Designing an antibody Fv against a PAAR domain-containing protein

How does an antibody grip a patch made mostly of loops, where greasy, polar and charged groups sit side by side? This site, on a PAAR domain-containing protein from Pseudomonadota, offered a proline and an isoleucine to cover, two histidines, two positively charged arginines, and several small glycines and cysteines. A binder had to suit them all in a single pose.

The target sequence was: MKVPACLGDPTSHGGKIITASSSYVFHSRKAAVLDDLVSCPIHGDNPIVESGDGFSDEGRSLVVSGCRSRCGAVVLPGDAGVTIR

The starting Fv was: VH: DVQLQESGPSLVKPSQTLSLTCSVTGDSITSSAWSWIRKFPGNRLEYMGYVASDGTTDYNPSLKSRISITRDTSKNQYYLDLNSVTTEDTATYYCANLRKNYWGQGTLVTVSA VL: DIVLTQSPATLSVTPGNSVSLSCRASQSVGDVLHWYQQKSHESPRLLIKYADERLSGIPSRFSGSGSGTDFTLSINSVETEDFGMYFCQQSFEPPLTFGGGTKLEIK

Structure prediction before any mutation:
Amino acid sequence: MKVPACLGDPTSHGGKIITASSSYVFHSRKAAVLDDLVSCPIHGDNPIVESGDGFSDEGRSLVVSGCRSRCGAVVLPGDAGVTIR
Amino acid sequence: DVQLQESGPSLVKPSQTLSLTCSVTGDSITSSAWSWIRKFPGNRLEYMGYVASDGTTDYNPSLKSRISITRDTSKNQYYLDLNSVTTEDTATYYCANLRKNYWGQGTLVTVSA
Amino acid sequence: DIVLTQSPATLSVTPGNSVSLSCRASQSVGDVLHWYQQKSHESPRLLIKYADERLSGIPSRFSGSGSGTDFTLSINSVETEDFGMYFCQQSFEPPLTFGGGTKLEIK
Repeated sequence: MKVPACLGDPTSHGGKIITASSSYVFHSRKAAVLDDLVSCPIHGDNPIVESGDGFSDEGRSLVVSGCRSRCGAVVLPGDAGVTIR
Repeated sequence: DVQLQESGPSLVKPSQTLSLTCSVTGDSITSSAWSWIRKFPGNRLEYMGYVASDGTTDYNPSLKSRISITRDTSKNQYYLDLNSVTTEDTATYYCANLRKNYWGQGTLVTVSA
Repeated sequence: DIVLTQSPATLSVTPGNSVSLSCRASQSVGDVLHWYQQKSHESPRLLIKYADERLSGIPSRFSGSGSGTDFTLSINSVETEDFGMYFCQQSFEPPLTFGGGTKLEIK
């Protein structure tokens, strides 16, 4: 199961996704792609360097929960199973 | 030109609270996360925690019940409180911004009866 | 917590010789491993970030290498101002941890 990572999703280093350059929207938030940025209190803003294999947006792979940024932070799910109604 | 300066008592008695101030000039404490790090006799360094730009904190689990890091944005200062100290808390205490590579000069705090 | 083990604890060297300092992590930290120098009565000074990225202003005789669990700081042609303590530090997984240090001293 792949869970797209979106603008505002938290990281394991206390940061969050701060850019989301795809055209995809999930639960009213844009999905991030490879090289989108996370914030980090420890390391400053740095790019996401991993992505999922199943979805792409104009040749850029979508980021999923579990992907890491340059500083080693793990992208975490923002909304645990919440469905938009 | 950014400077960090630690201040506070150099001697604290066991069971008391160790309280230090870091005064920051040349940068805003709301622009980044700001940390406390200490160096024990024998040259062991320990990361203690930070207060982030939004005021949230993260602490080393080894200190979890005893540590508090707070700030006063109007004074551009942040603080360390370490409760219930013992002689094992004797160390040189540094304030630091690890992201921007700023360090204070350090202040030696001795815990002794 | 990730434990960083530095070796040797003390390294005696004649100025002009080259040395290598080792840091071994208890589990992989990728390349999120940094090197600090600390001289007597000074604050730590960051030399190398992300295993091999030398900071601006740091002499080119300092270099870093490694990834995963094994890391090396190399000092080519040690100078008298290089004597002091050297620490590795990981920030891959909180809490941040430091190695026990290597003291570089004059032989």

Every structure and outcome here came from a model's prediction, and none from an experiment. Binder residues carry the prefix VH or VL and are numbered sequentially along each chain, without an antibody numbering scheme; residues with no prefix belong to the target. Each trial was made on the best design so far, called the template, which changed only when a variant outranked it.

Trial 1. The replacements were VL Y50D and VL L96V. In CDR-L2, VL Y50 had lain against the target's R70 and C71, while VL L96 in CDR-L3 had rested on I42. Relative to the template, this variant was predicted to bind far worse. The model could not place it reliably. Both replacements shrank a packing side chain, so lost surface was a plausible cause, though their shares could not be separated.

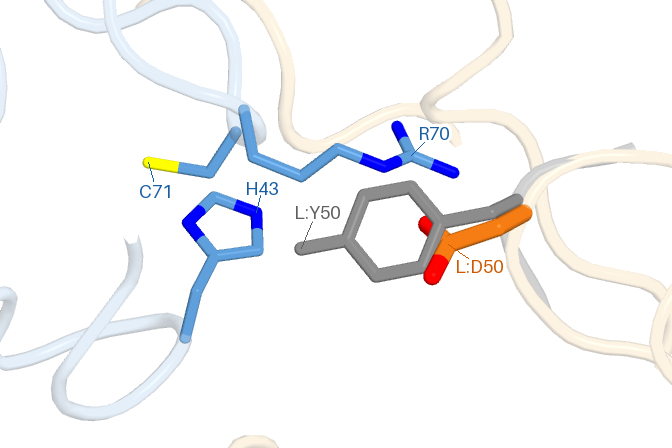
VL Y50D is overlaid on the earlier pose near H43, R70 and C71, with the old side chain gray, the new one orange and target residues blue. Throughout, dashed lines are the polar contacts of just the one model drawn; the text counts only contacts that most of the models share.

Trial 2. VL S91G removed a CDR-L3 side chain at a position that had packed against H43 and hydrogen-bonded to it. The variant was predicted to perform about on par with the template, and was not kept. Glycine only brushed H13, H43 and C71, while VH L98 came to rest on I42. Either the serine's bond was worth little or the new packing made up for it.

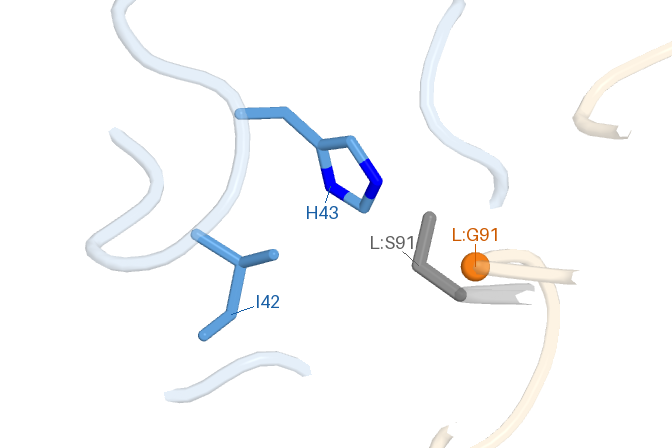
VL S91G is shown with the target's I42 and H43.

Trial 3. VH L98Y altered a CDR-H3 residue that had grazed I42, and VL Y50R replaced the ring lying on R70 and C71. With both in place, the binder was expected to hold the target much more loosely. No dependable pose emerged. An arginine facing R70 may have been repelled, and the larger VH side chain may have been crowded.

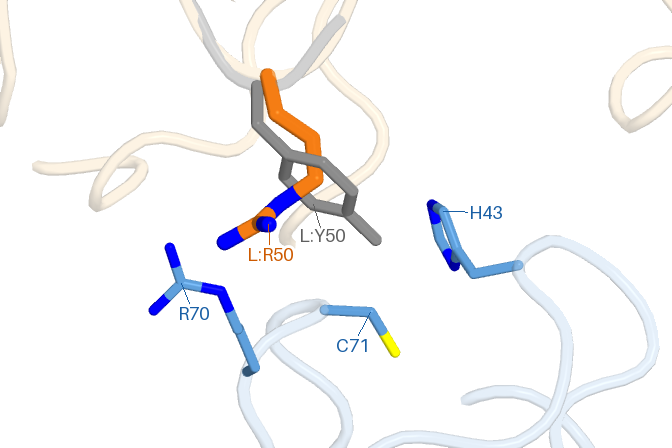
VL Y50R is shown with the target's H43, R70 and C71.

Trial 4. Three replacements came together: VL D31S, VL Y50A and VL E93D. VL D31 in CDR-L1 had formed a salt bridge with R70, VL Y50 had covered R70 and C71, and VL E93 had just reached H13. The predicted hold on the target was far looser. The binding geometry was left uncertain, but taking both a countercharge and a packing surface from R70 seemed a likely cause.

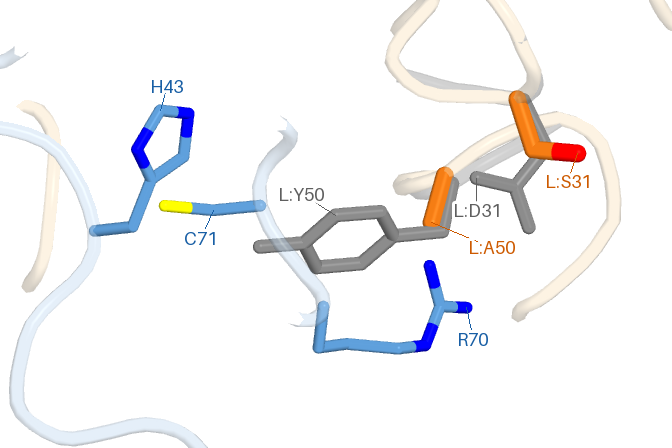
VL Y50A and VL D31S are overlaid on the earlier pose near the target's H43, R70 and C71.

Trial 5. VL D52S changed a CDR-L2 residue with no stable target contact, and VL S91T changed the serine bonded to H43. For this pair, predicted binding was higher, and the variant became the template. Threonine kept the contacts with H43 and added packing on I42. VL S52 made no lasting contact either, and VL Y50 eased away from C71. Threonine's extra methyl group offered a natural explanation, although neither replacement was tested alone.

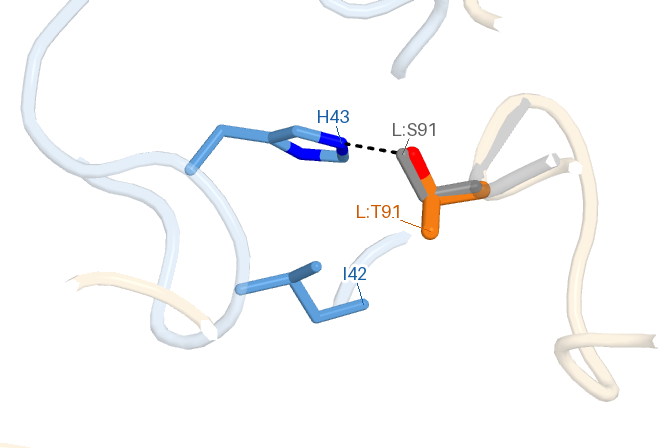
VL S91T is shown with the target's I42 and H43.

Trial 6. The replacements were VH R99Y, VL Y50K and VL F92Y. VH R99 in CDR-H3 had packed on H43 and G44, and VL Y50 now only skimmed H43, R70 and C71. VL F92 in CDR-L3 had lain on R68 and G72, with its backbone hydrogen-bonded to H13. As modelled, this sequence bound much more loosely. It had no trustworthy pose. Lysine near R70 was one suspect, but either new tyrosine could also have fitted poorly.

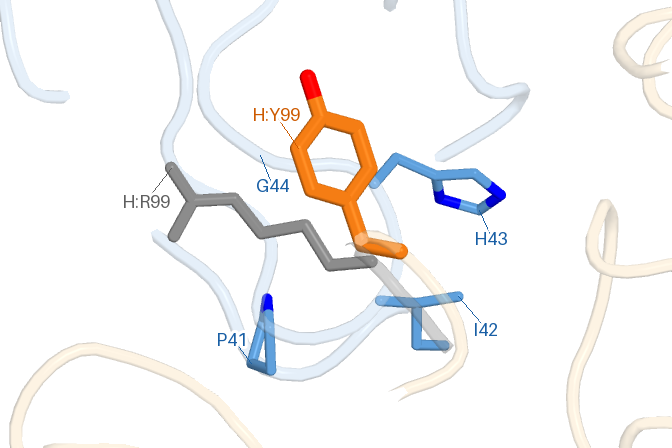
VH R99Y is overlaid on the earlier pose near the target's P41, I42, H43 and G44.

Trial 7. VH R99Q alone replaced the arginine lying on H43 and G44. The variant was predicted to bind better than the template, and took its place. Glutamine preserved that packing, its backbone formed a hydrogen bond with the backbone of I42, and VL Y50 returned to C71. Since the new bond used no side-chain atoms, the shorter, neutral residue may simply have let the two loops settle together.

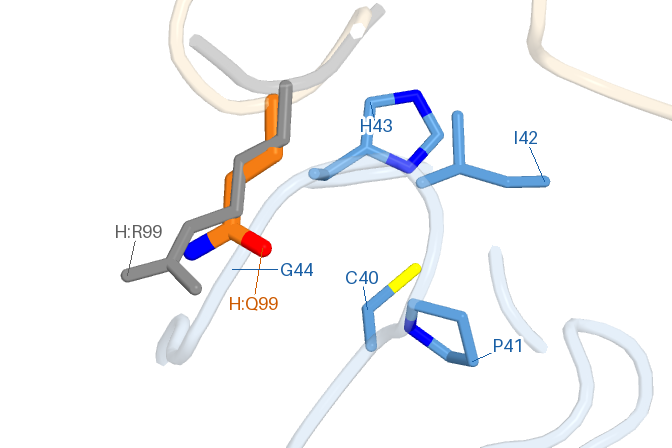
VH R99Q is shown with the target's C40, P41, I42, H43 and G44.

Trial 8. VL T91P and VL F92Y changed neighbors in CDR-L3. The threonine had packed on I42 and H43 and bonded to H43; the phenylalanine had covered R68 and G72 and bonded through its backbone to H13. This variant was predicted to perform far worse than the template. Proline still touched H43 and made a backbone bond to H13, but lost the I42 packing and the H43 bond. Tyrosine kept the old contacts and added a hydrogen bond to R68, while VH L98 moved onto I42. Glycine had shed the H43 bond at no evident cost, so loop strain from proline, or a poorly accommodated tyrosine hydroxyl, seemed likelier than that loss alone.

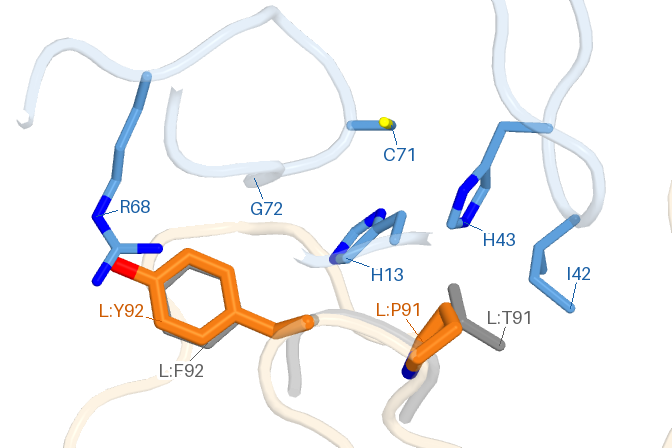
VL F92Y and VL T91P are shown with the target's H13, I42, H43, R68, C71 and G72.

Trial 9. VL P94L replaced a CDR-L3 proline that had rested on H13. With leucine there, the binder was expected to hold the target much as before, and the template stood. Leucine reached both H13 and I42. The extra packing may have been offset by giving up proline's rigidity.

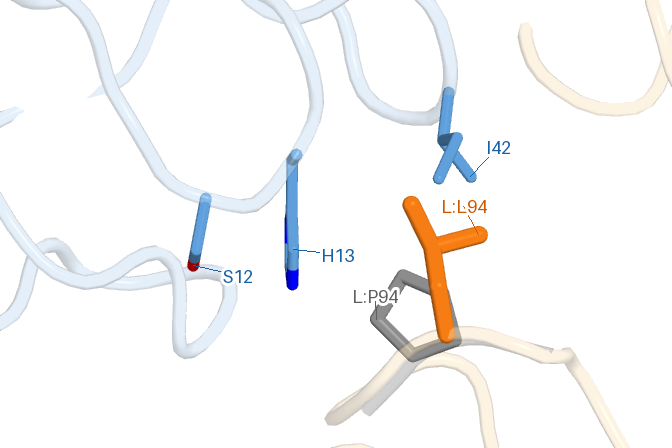
VL P94L is shown with the target's S12, H13 and I42.

Trial 10. VH Y50E, VL F92Y and VL E93D were made together. VH Y50 in CDR-H2 had packed on P41, VL F92 had engaged H13, R68 and G72, and VL E93 had grazed H13. The computed hold was far looser. The model settled on no convincing pose. A charged glutamate was plausibly a poor partner for the nonpolar ring of P41, though the VL replacements could have contributed.

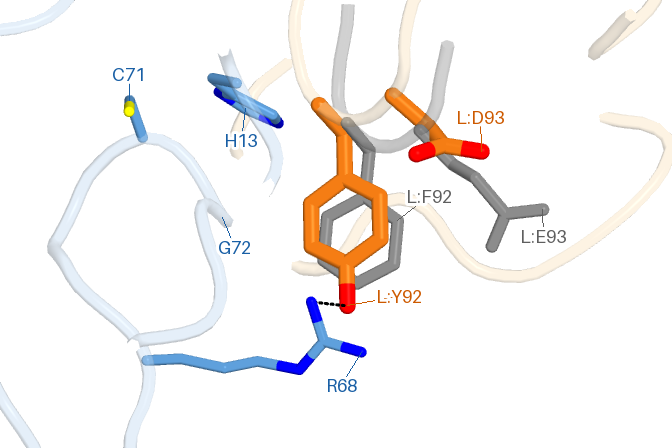
VL F92Y and VL E93D are shown with the target's H13, R68, C71 and G72.

Trial 11. The replacements were VH Q99A, VL V32T and VL Y50H. VH Q99 had bonded to the I42 backbone and packed on H43 and G44; VL V32 in CDR-L1 had touched C71, and VL Y50 both R70 and C71. Predicted binding was far lower. No reliable structure was available to explain it, but each replacement made a packing residue smaller or more polar.

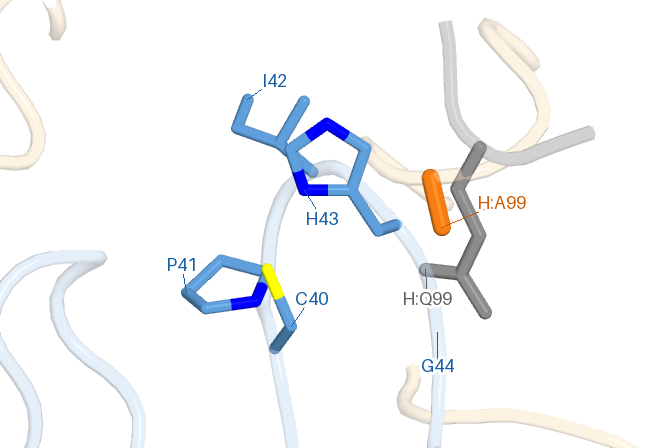
VH Q99A is shown with the target's C40, P41, I42, H43 and G44.

Trial 12. VL G30L and VL H34D in CDR-L1 were combined with VL P94L. VL G30 had made no consistent contact, VL H34 had brushed H43, and VL P94 had rested on H13. This sequence was computed to bind more tightly and became the template. VL L30 grazed R68, VL D34 had no steady partner, and VL L94 again spanned H13 and I42. Because VL P94L alone had changed little, the gain presumably needed at least one CDR-L1 replacement. Their sparse contacts did not explain it.

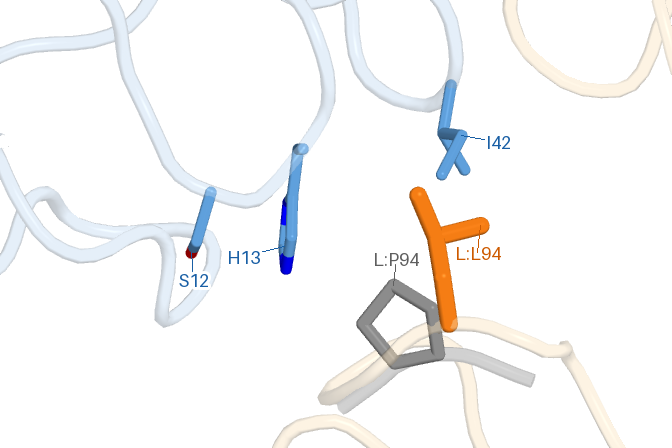
VL P94L is shown with the target's S12, H13 and I42.

Trial 13. VL Y50D, this time by itself, replaced the ring covering R70 and C71. Relative to the template, the variant was expected to bind far worse. Aspartate found no stable partner, despite the nearby arginine. VL E53 lost its salt bridge to R70 and VH Q99 its backbone bond to I42, although VL T91 gained a backbone bond to H43. The broad ring apparently supported R70 and its surroundings in a way that a short acid could not.

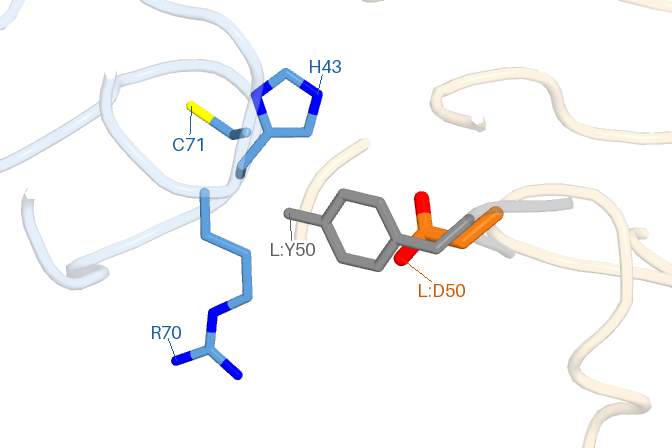
VL Y50D is shown with the target's H43, R70 and C71.

Trial 14. VH A33M enlarged a CDR-H1 residue that had sat against P41. The variant was predicted to perform far worse than the template. Methionine touched both P41 and I42. VH Q99 traded its backbone bond with I42 for packing there and a bond to the P41 backbone, and VL T91 added a backbone bond to H43. Meanwhile VL L94 left H13 and VL L96 left I42. The extra bulk seemed to have shifted the target away from the tip of CDR-L3.

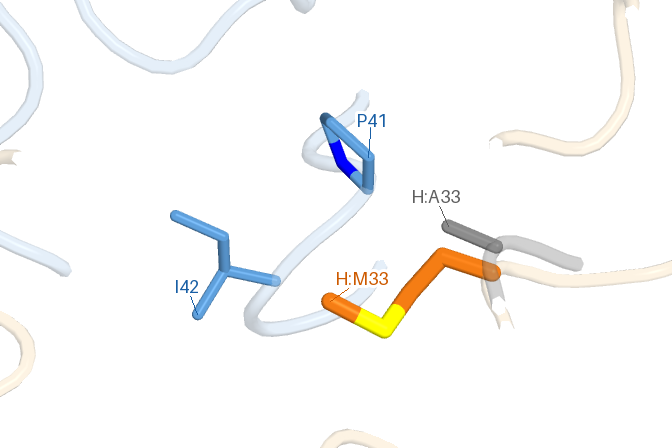
VH A33M is shown with the target's P41 and I42.

Trial 15. The replacements were VH Y50I, VL L30Q and VL T91N. In this template, VH Y50 had packed on P41 and I42 and hydrogen-bonded to the H13 backbone. VL L30 had grazed R68, and VL T91 had packed on I42 and H43, bonding to the latter. With all three changed, the binder was expected to hold far more loosely. Its pose was unresolved. Isoleucine lacked tyrosine's ring and hydroxyl, and asparagine lacked threonine's methyl, so the cover over I42 may have suffered on both chains.

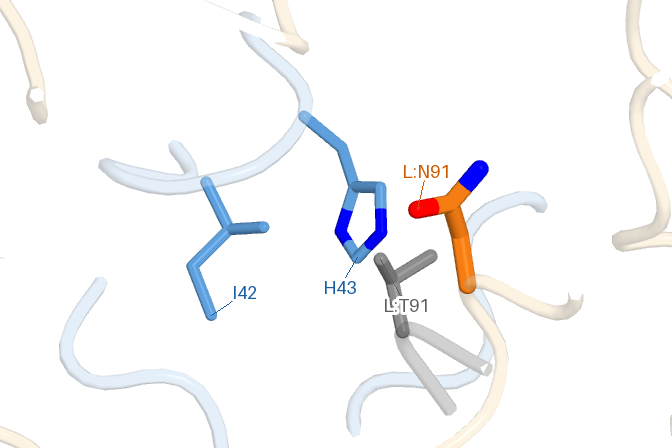
VL T91N is shown with the target's I42 and H43.

Trial 16. VH Y50F removed the hydroxyl from the residue bonded to the H13 backbone, while VL D31G and VL E53Q removed the two acids paired with R70. The modelled hold was far looser. Phenylalanine still packed on P41 and I42, but the hydrogen bond and both salt bridges were gone, and VL Y50 slipped off R70 and C71. New packing by VH Q99 on I42 and VL V32 on H43 did not compensate. Releasing R70 was the likely main cost, though the hydroxyl's share was unknown.

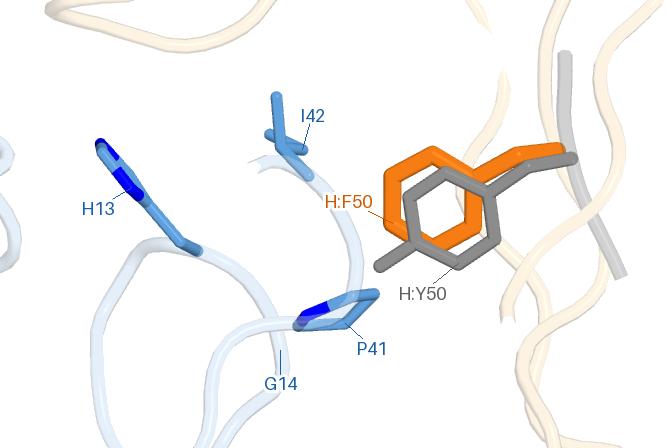
VH Y50F is shown with the target's H13, G14, P41 and I42.

Trial 17. VH A33V and VH Y50M changed two residues that had rested on P41; the tyrosine had also touched I42 and bonded to the H13 backbone. For this pair, predicted binding was far lower. Valine stayed on P41, but methionine retained only I42. VH Q99 gave up its backbone bond with I42, instead bonding to the C40 backbone and packing on P41 and I42. VL L94 again left H13, and VL L96 left I42. The resemblance to trial 14 suggested crowding at VH position 33, perhaps compounded by losing the tyrosine.

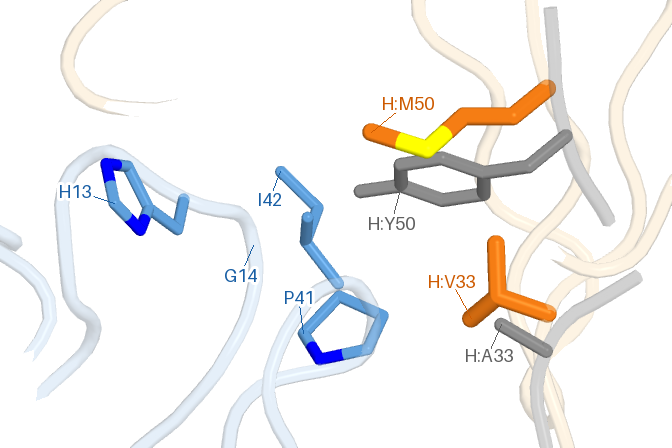
VH Y50M and VH A33V are shown with the target's H13, G14, P41 and I42.

The best design overall was the template from trial 12, carrying VH R99Q and VL G30L, H34D, D52S, S91T and P94L. It was predicted to bind far better than the starting Fv, with a confidently modelled interface.

Its sequence was: VH: DVQLQESGPSLVKPSQTLSLTCSVTGDSITSSAWSWIRKFPGNRLEYMGYVASDGTTDYNPSLKSRISITRDTSKNQYYLDLNSVTTEDTATYYCANLQKNYWGQGTLVTVSA VL: DIVLTQSPATLSVTPGNSVSLSCRASQSVLDVLDWYQQKSHESPRLLIKYASERLSGIPSRFSGSGSGTDFTLSINSVETEDFGMYFCQQTFELPLTFGGGTKLEIK

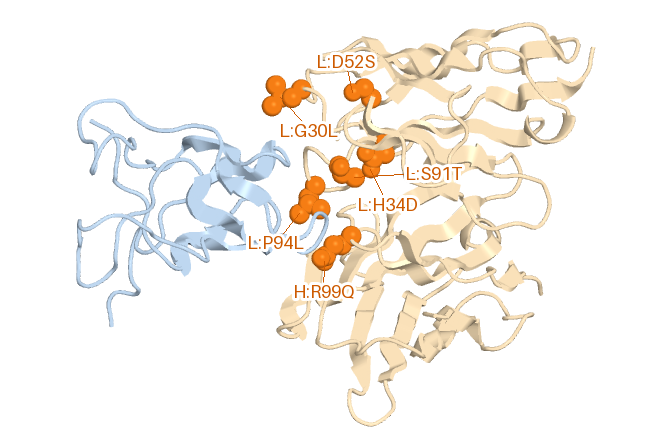
The whole final complex is shown with the target pale blue, the binder pale orange and the side chains that differ from the start as orange spheres.

What did this target want from a binder? Around P41 and I42, the predictions favored a close nonpolar fit: small alanines at VH 33 and 52 against the proline, leucines at VL 94 and 96 against the isoleucine, and VH Y50 across both, with its hydroxyl reaching the H13 backbone. Along I42, H43 and G44, they favored modest, neutral polar residues, namely VH Q99 and, with less direct evidence, VL T91. Around R70, they favored the acids VL D31 and E53 together with the ring of VL Y50, while VL V32 helped cover C71. VL F92 lay over R68 and G72 and bonded through its backbone to H13.

The clearest things to avoid, on these predictions, were a short acid in place of VL Y50 and a long side chain at VH 33. Every variant that replaced either Y50, removed an acid from R70 or put tyrosine at VL 92 also fared much worse, although most carried several replacements. A new contact was no guarantee of a predicted gain, especially when it came at the expense of those already in place.